# Side-chain swaps in a minibinder against a lambda-type tail tube domain

The target is a bacterial protein containing a lambda phage tail tube protein N-terminal domain. Its site includes strands and loops where exposed valines lie among polar and acidic residues.

Target sequence: MALGKRTKFHRVTTVAEVETSNLVGEIIEIDGLSPTRDTEEDTTYACEDDGDARTYERGQLEPGELTVKIKFKKAENVQAKEMEDEFYAANIDDDEKHMGLYEMHYPITGNPTRKFKAIITGVSEPLPANENMTQEFKFKLSGKIERGTWVEV

Starting binder, 66 residues: SEFLEKILAVLQFNMDQVKKVMEASDDDLDEEDKEQIKQYIRNAVKATLKLMKREKKRQAKKKKHN

Computed backbone of the complex, before any changes:
């Protein structure tokens, strides 16, 4: 694990049908990104091999919730500002889901990523720290979490 | 053409992001600002190359008279 390197938080945008991954900042605190999977009881009256024990089948993936505290330059961060604007945007059309696409870049061997769709459910006020700001964002994740790799161009 | 409009959109988006970085820094760029600008430029290049590849495929399908 490299000293001084932190996980980077990215916001993925689509322009002209092309996805680009935009840096938001460094993650200084994170809670979540701990997906789970539901189970459903499927015990039957005639389950002879299991005796009187309950049996279960695999349910849906629950991608969960995520809270990240992000550090960025003290001057206004473009991506953080756009995320804040997304959070405050009014629900004025039924065609707008306010669902964003985000990606975490880990600074470990293999350059792994985690990419997911999410709704921003909370935003803190930015807190100053010397030349930097910190801001907390809360997300409700939706759908699958894609595991991949990132490549420096 | 539709291809050129897509390239213009990609370039405009990324240059708008660069412009916002410069305005936020009051034209006094530090090393983090410079890296952020480089990243937007790299994103523009990658997106343009992807669009060019798609257009090359589309033209190959249409080359009956050209």

Initially, binder helix 1 rests on target T13, V15, A16 and V78, while helix 2 meets target V18, T20, S21, Q79 and the C-terminus. All structures are computed, and every statement about binding comes from a prediction of the interface, not a measurement. Each candidate carries swaps in the parent sequence, the best binder up to that point.

## 1. Q39E and K50V

In binder helix 2, Q39 grazes target S21 and K50 rests on target V18. The predicted effect of the swaps is favorable, and this candidate becomes the parent sequence. E39 meets target L23, while V50 keeps the V18 contact. Valine may suit that nonpolar neighbor better than lysine, although neither swap is isolated.

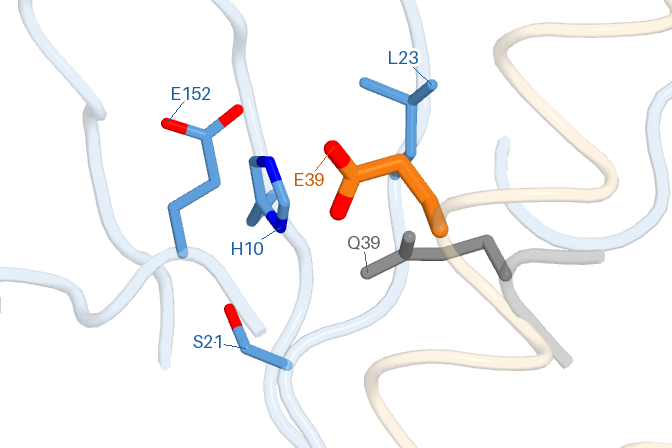
Q39E, with the old side chain gray, the new one orange, and target H10, S21, L23 and E152 blue. The close-ups each come from a single predicted structure, whose polar contacts are dashed; only those that persist from model to model count as bonds in the text.

## 2. E39Q and K46F

Binder E39 lies against target L23, while K46 touches target V153 and hydrogen-bonds to the V151 backbone. With these swaps, predicted affinity rises sharply, and both are carried forward. The restored Q39 contacts target H10 and L23 and bonds to the S21 backbone; F46 only brushes target E19 and T20. Binder Q36 and N43 gain hydrogen bonds to target N77 and N22, respectively, suggesting that helix 2 sits better overall.

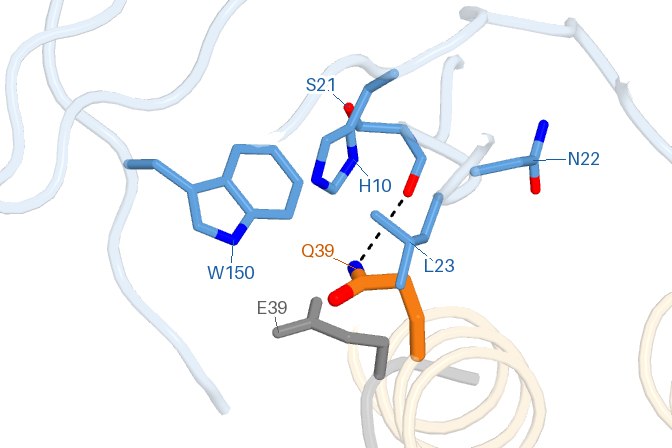
E39Q beside target H10, S21, N22 and L23.

## 3. D28I and N43L

Binder loop residue D28 has no steady partner, whereas N43 touches target T20 and hydrogen-bonds to N22 and the S21 backbone. Calculations indicate that the swaps strongly disfavor complex formation. No reliable binding geometry emerges. Leucine cannot make asparagine's side-chain hydrogen bonds, a plausible cause, though D28I may contribute.

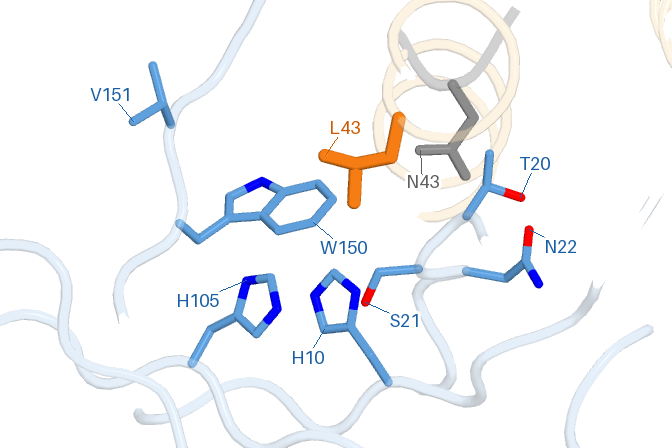
N43L overlaid on the parent's pose, near target T20, S21 and N22.

## 4. D28Y and Y40H

Binder D28 makes no lasting contact, while Y40 in helix 2 lies on target N22 and hydrogen-bonds to Q79. In this variant, modelled recognition of the target is poorer. Y28 finds no partner, and H40 keeps target N22 but loses the Q79 bond, perhaps because histidine lacks tyrosine's reach.

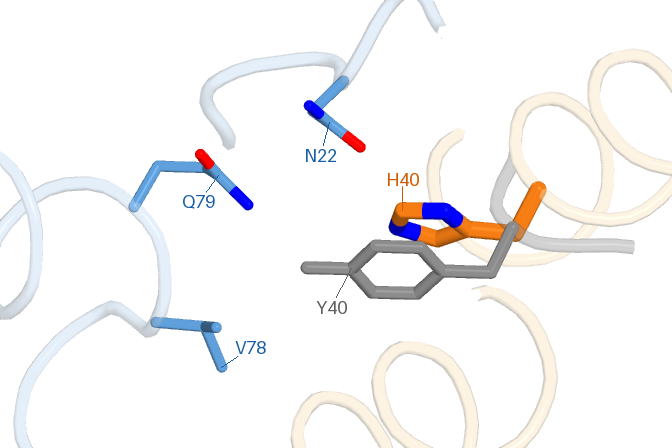
Y40H beside target N22, V78 and Q79.

## 5. Q39L and F46V

Binder Q39 contacts target H10, S21 and L23, and F46 skims target E19 and T20. All told, the candidate is predicted to bind more weakly. L39 meets target N22, L23 and W150, while V46 grazes target V153. The added nonpolar contact may not repay the lost backbone hydrogen bond and aromatic ring.

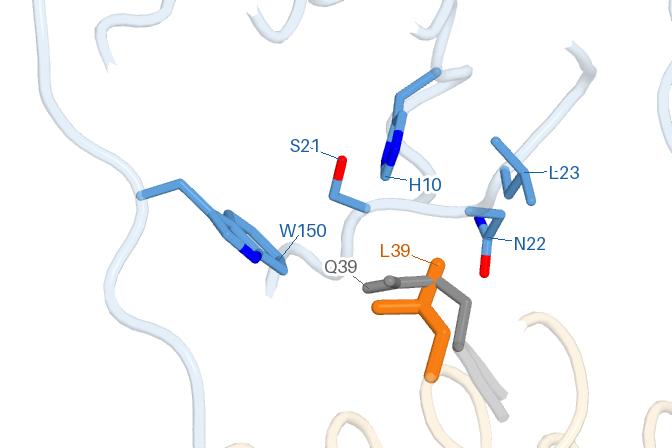
Q39L among target S21, N22, L23 and W150.

## 6. D26G, Q39I and F46K

Binder loop residue D26 has no steady partner, Q39 bonds to the target S21 backbone, and F46 brushes target E19 and T20. The swaps have essentially no predicted effect, and the parent sequence stays. I39 contacts target L23 and V153; G26 and K46 lack stable contacts. New hydrogen bonds, from binder Q17 to target E82 and binder E32 to target N77, may offset the losses.

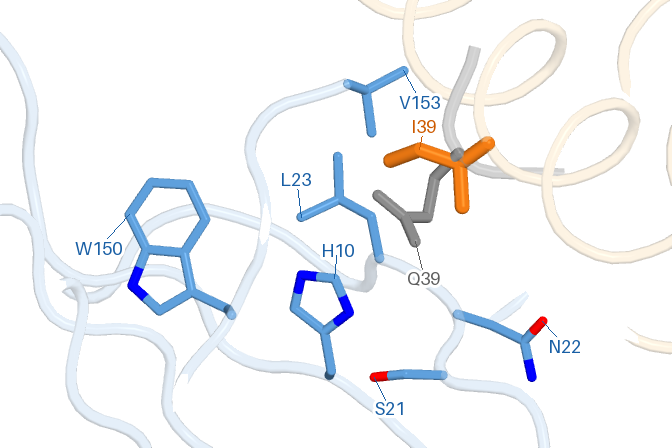
Q39I near target S21, L23 and V153.

## 7. F13Y and F46K

F13 in binder helix 1 rests on target V15, and F46 lightly touches target E19 and T20. Once both are replaced, computed affinity falls. Y13 covers target T13 and V15, and K46 reaches target V153, but binder Q36 loses target N77 and binder Q39 loses target H10. The more polar side chains may shift the helices.

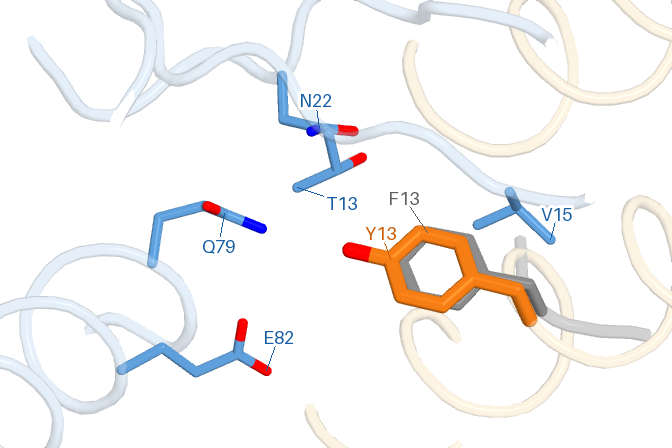
F13Y beside target T13, V15 and N22.

## 8. Q36R and A47Q

In binder helix 2, Q36 hydrogen-bonds to target N77 and the L23 backbone, and A47 sits against target V18. According to the calculations, the swaps greatly disfavor the complex. The binder cannot be placed with confidence. Both replacements are larger, so crowding at either position is possible.

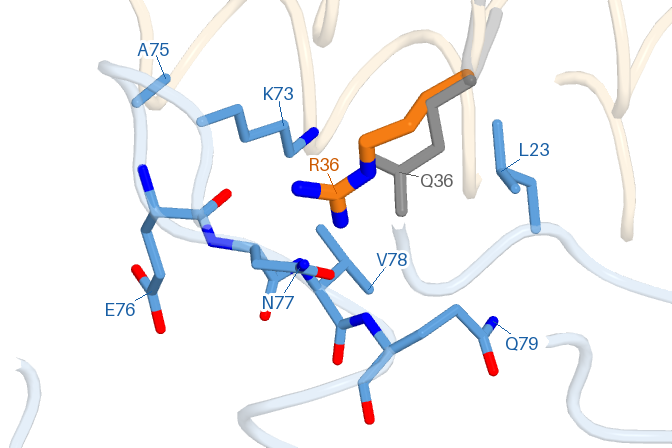
Q36R superimposed on the parent's pose, near target L23, K73 and N77.

## 9. F13I and L51W

Binder F13 contacts target V15, and L51 in helix 2 contacts target V18. Predicted recognition is far poorer in this variant. No dependable pose results. Tryptophan may be too bulky beside target V18, and β-branched isoleucine may fit helix 1 badly.

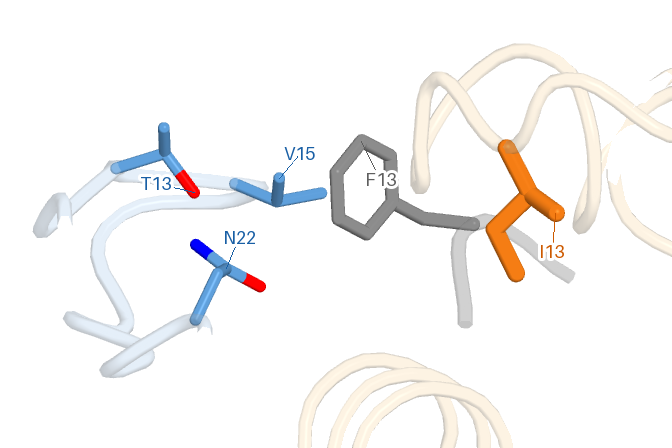
F13I with target T13, V15 and N22.

## 10. Q39K and Y40N

Binder Q39 hydrogen-bonds to the target S21 backbone, and Y40 to target Q79. Overall, this candidate is expected to bind much more weakly. Its placement is uncertain, but the swaps probably disrupt neighboring polar anchors together.

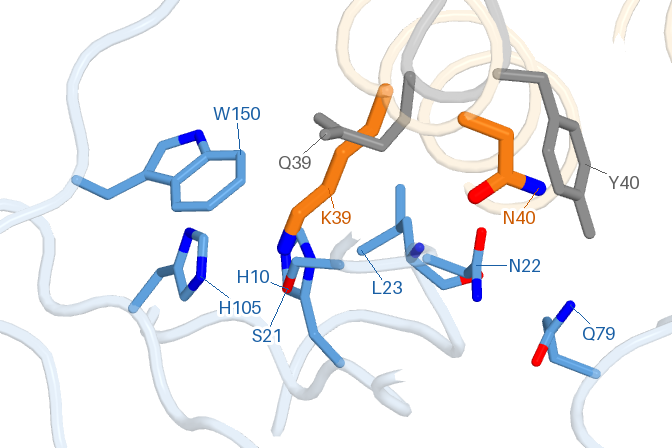
Q39K and Y40N laid onto the parent's pose, near target S21, N22, L23 and Q79.

## 11. K20S and L51Y

K20 in binder helix 1 leans on target V78, and L51 on target V18. The computed effect is strongly unfavorable. No trustworthy arrangement is found. As in candidate 9, an aromatic ring at binder position 51 may crowd the site, though serine could also forfeit the target V78 contact.

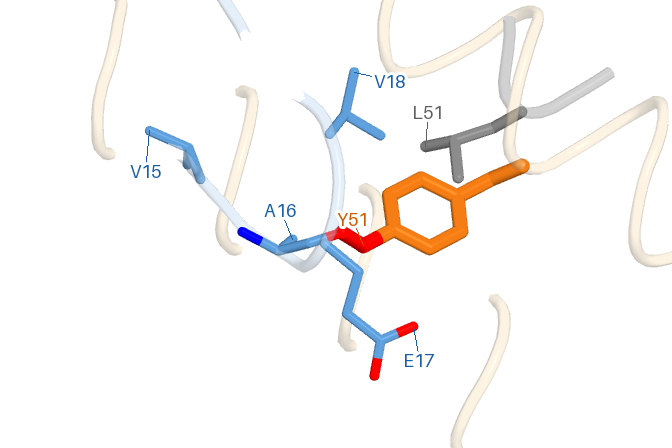
L51Y beside target V15, A16, E17 and V18.

## 12. E32K and Q36G

In binder helix 2, E32 forms a salt bridge with target K71, touches K73 and lies near the like-charged E26. Binder Q36 bonds to target L23 and N77. With both swapped, predicted affinity holds steady, and the parent sequence is retained. K32 touches target K73, while G36 has no stable partner, suggesting that the lost bonds are dispensable.

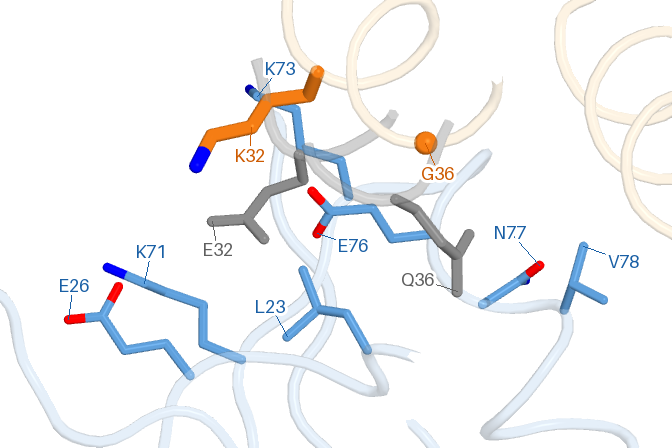
E32K and Q36G near target E26, K71, K73 and N77.

## 13. F13Y, A24I and Q39E

Binder F13 rests on target V15, A24 in helix 1 grazes target E76, and Q39 contacts target H10, S21 and L23. Calculations indicate that the swaps disfavor complex formation. Y13 keeps target V15, and I24 skims target K74, E76 and V78. E39 loses glutamine's contacts and approaches target E152. Repulsion may contribute here, although candidate 1 improves while carrying E39.

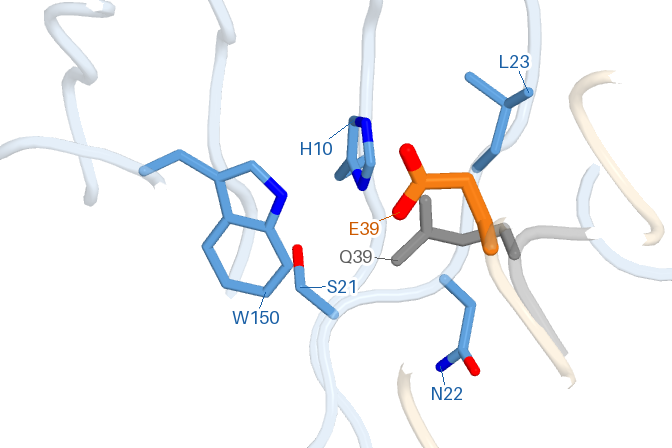
Q39E beside target H10, S21 and L23.

## 14. F13A and K20T

Binder F13 and K20 lie against target V15 and V78, respectively. Modelled recognition is intact in this variant, and the parent sequence is unchanged. A13 and T20 keep those partners, and binder D30 gains a salt bridge to target K73. Neither swapped position appears to require a large side chain.

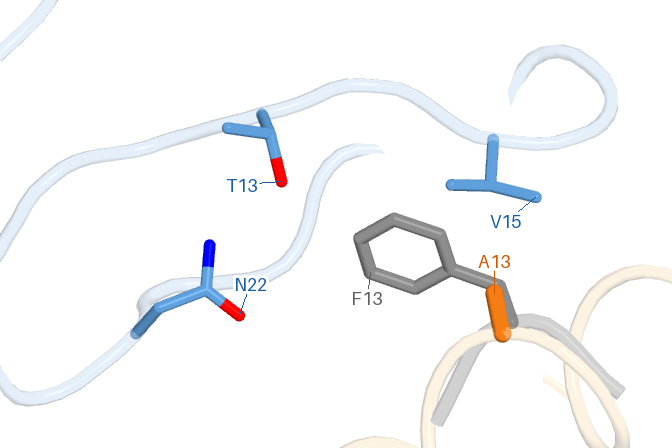
F13A near target T13, V15 and N22.

## 15. A24I and F46K

Binder A24 just reaches target E76, and F46 brushes target E19 and T20. On balance, the candidate is predicted to bind more weakly. I24 settles against target E76 and V78, and K46 against target V153. Binder K6 loses its salt bridge to target E17 and binder Q36 its hydrogen bonds, but candidate 12 tolerates those losses, so the contacts leave this result unexplained.

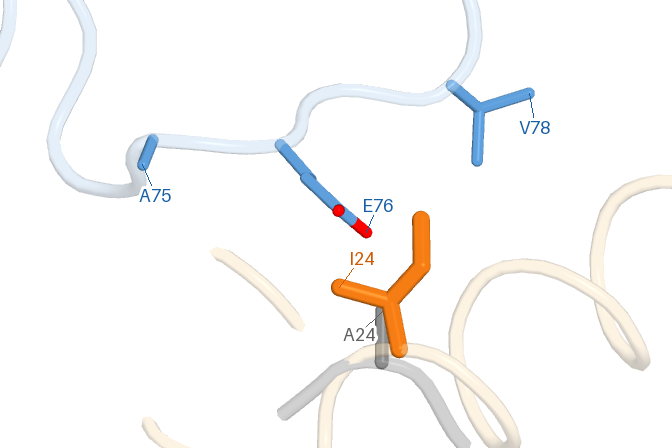
A24I beside target A75, E76 and V78.

## 16. F13I, R42D and L49K

Binder F13 contacts target V15; in helix 2, R42 lies against target E152 and L49 has no steady partner. The predicted effect is highly unfavorable. I13 retains target V15, while D42 and K49 make no stable contact. Reversing a charge near the acidic target E152 may be costly, though F13I also features in the steep decline of candidate 9.

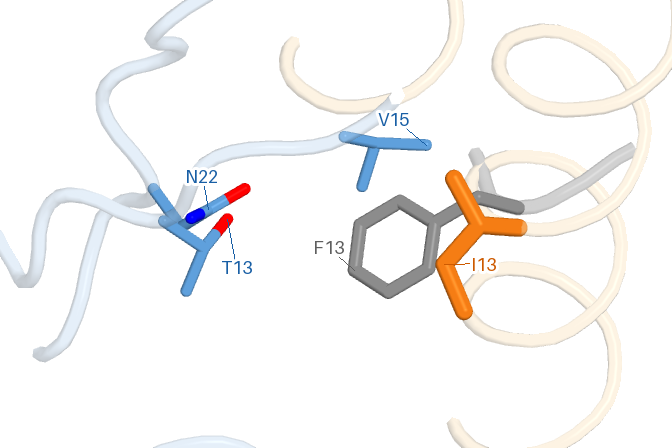
F13I alongside target T13, V15 and N22.

## 17. Q17F, A24L and D26G

In binder helix 1, Q17 skims target V78, Q79 and E82, and A24 grazes target E76; binder D26 has no steady contact. Through these swaps, predicted affinity rises, and all are kept. F17 presses on target V78 and E82, L24 meets target E76, V78 and K81, and G26 remains unengaged. Binder D30 also pairs with target K74. Broader nonpolar coverage of target V78 is a likely reason, though no swap is tested alone.

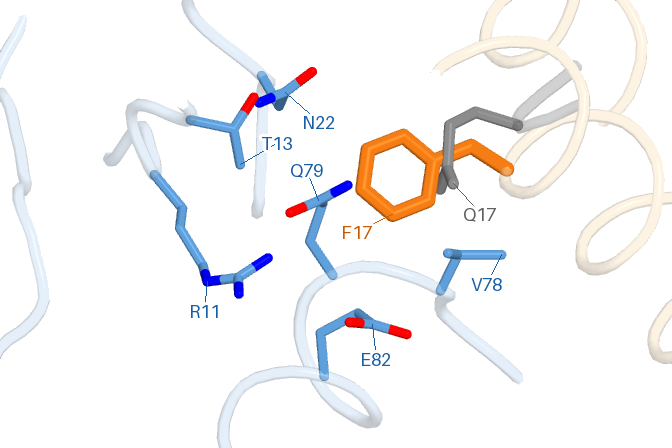
Q17F near target V78, Q79 and E82.

## What the predictions favor

Candidate 17 is the best design, with a confidently modelled interface and far better predicted binding than the start. It carries Q17F, A24L, D26G, K46F and K50V.

Final sequence: SEFLEKILAVLQFNMDFVKKVMELSGDDLDEEDKEQIKQYIRNAVFATLVLMKREKKRQAKKKKHN

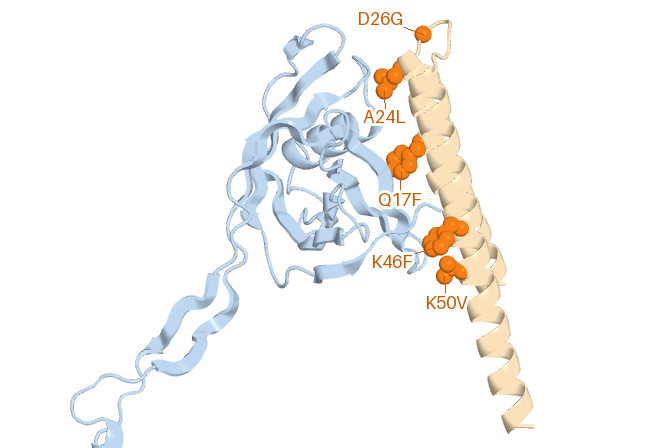
The final complex, with the target pale blue, the binder pale orange and side chains differing from the start as orange spheres.

The predictions favor nonpolar cover for the target's exposed valines: binder F17, V21 and L24 on target V78; binder V10 and F13 on target V15; binder A47, V50 and L51 on target V18; and binder F46 on target V153. Between these patches, they favor neutral hydrogen-bonding side chains, with binder Q39, Y40 and N43 engaging target S21 to L23 and Q79.

Binder positions 32 and 36 appear tolerant in one pairing, as do 13 and 20 when made smaller together. Because swaps are always combined, the cautions are inferences. The predictions argue against bulky aromatics at binder position 51, tyrosine or isoleucine at 13, isoleucine at 24, an acid at 42, enlarging 36 and 47 together, and removing the hydrogen bonds made by 40 and 43.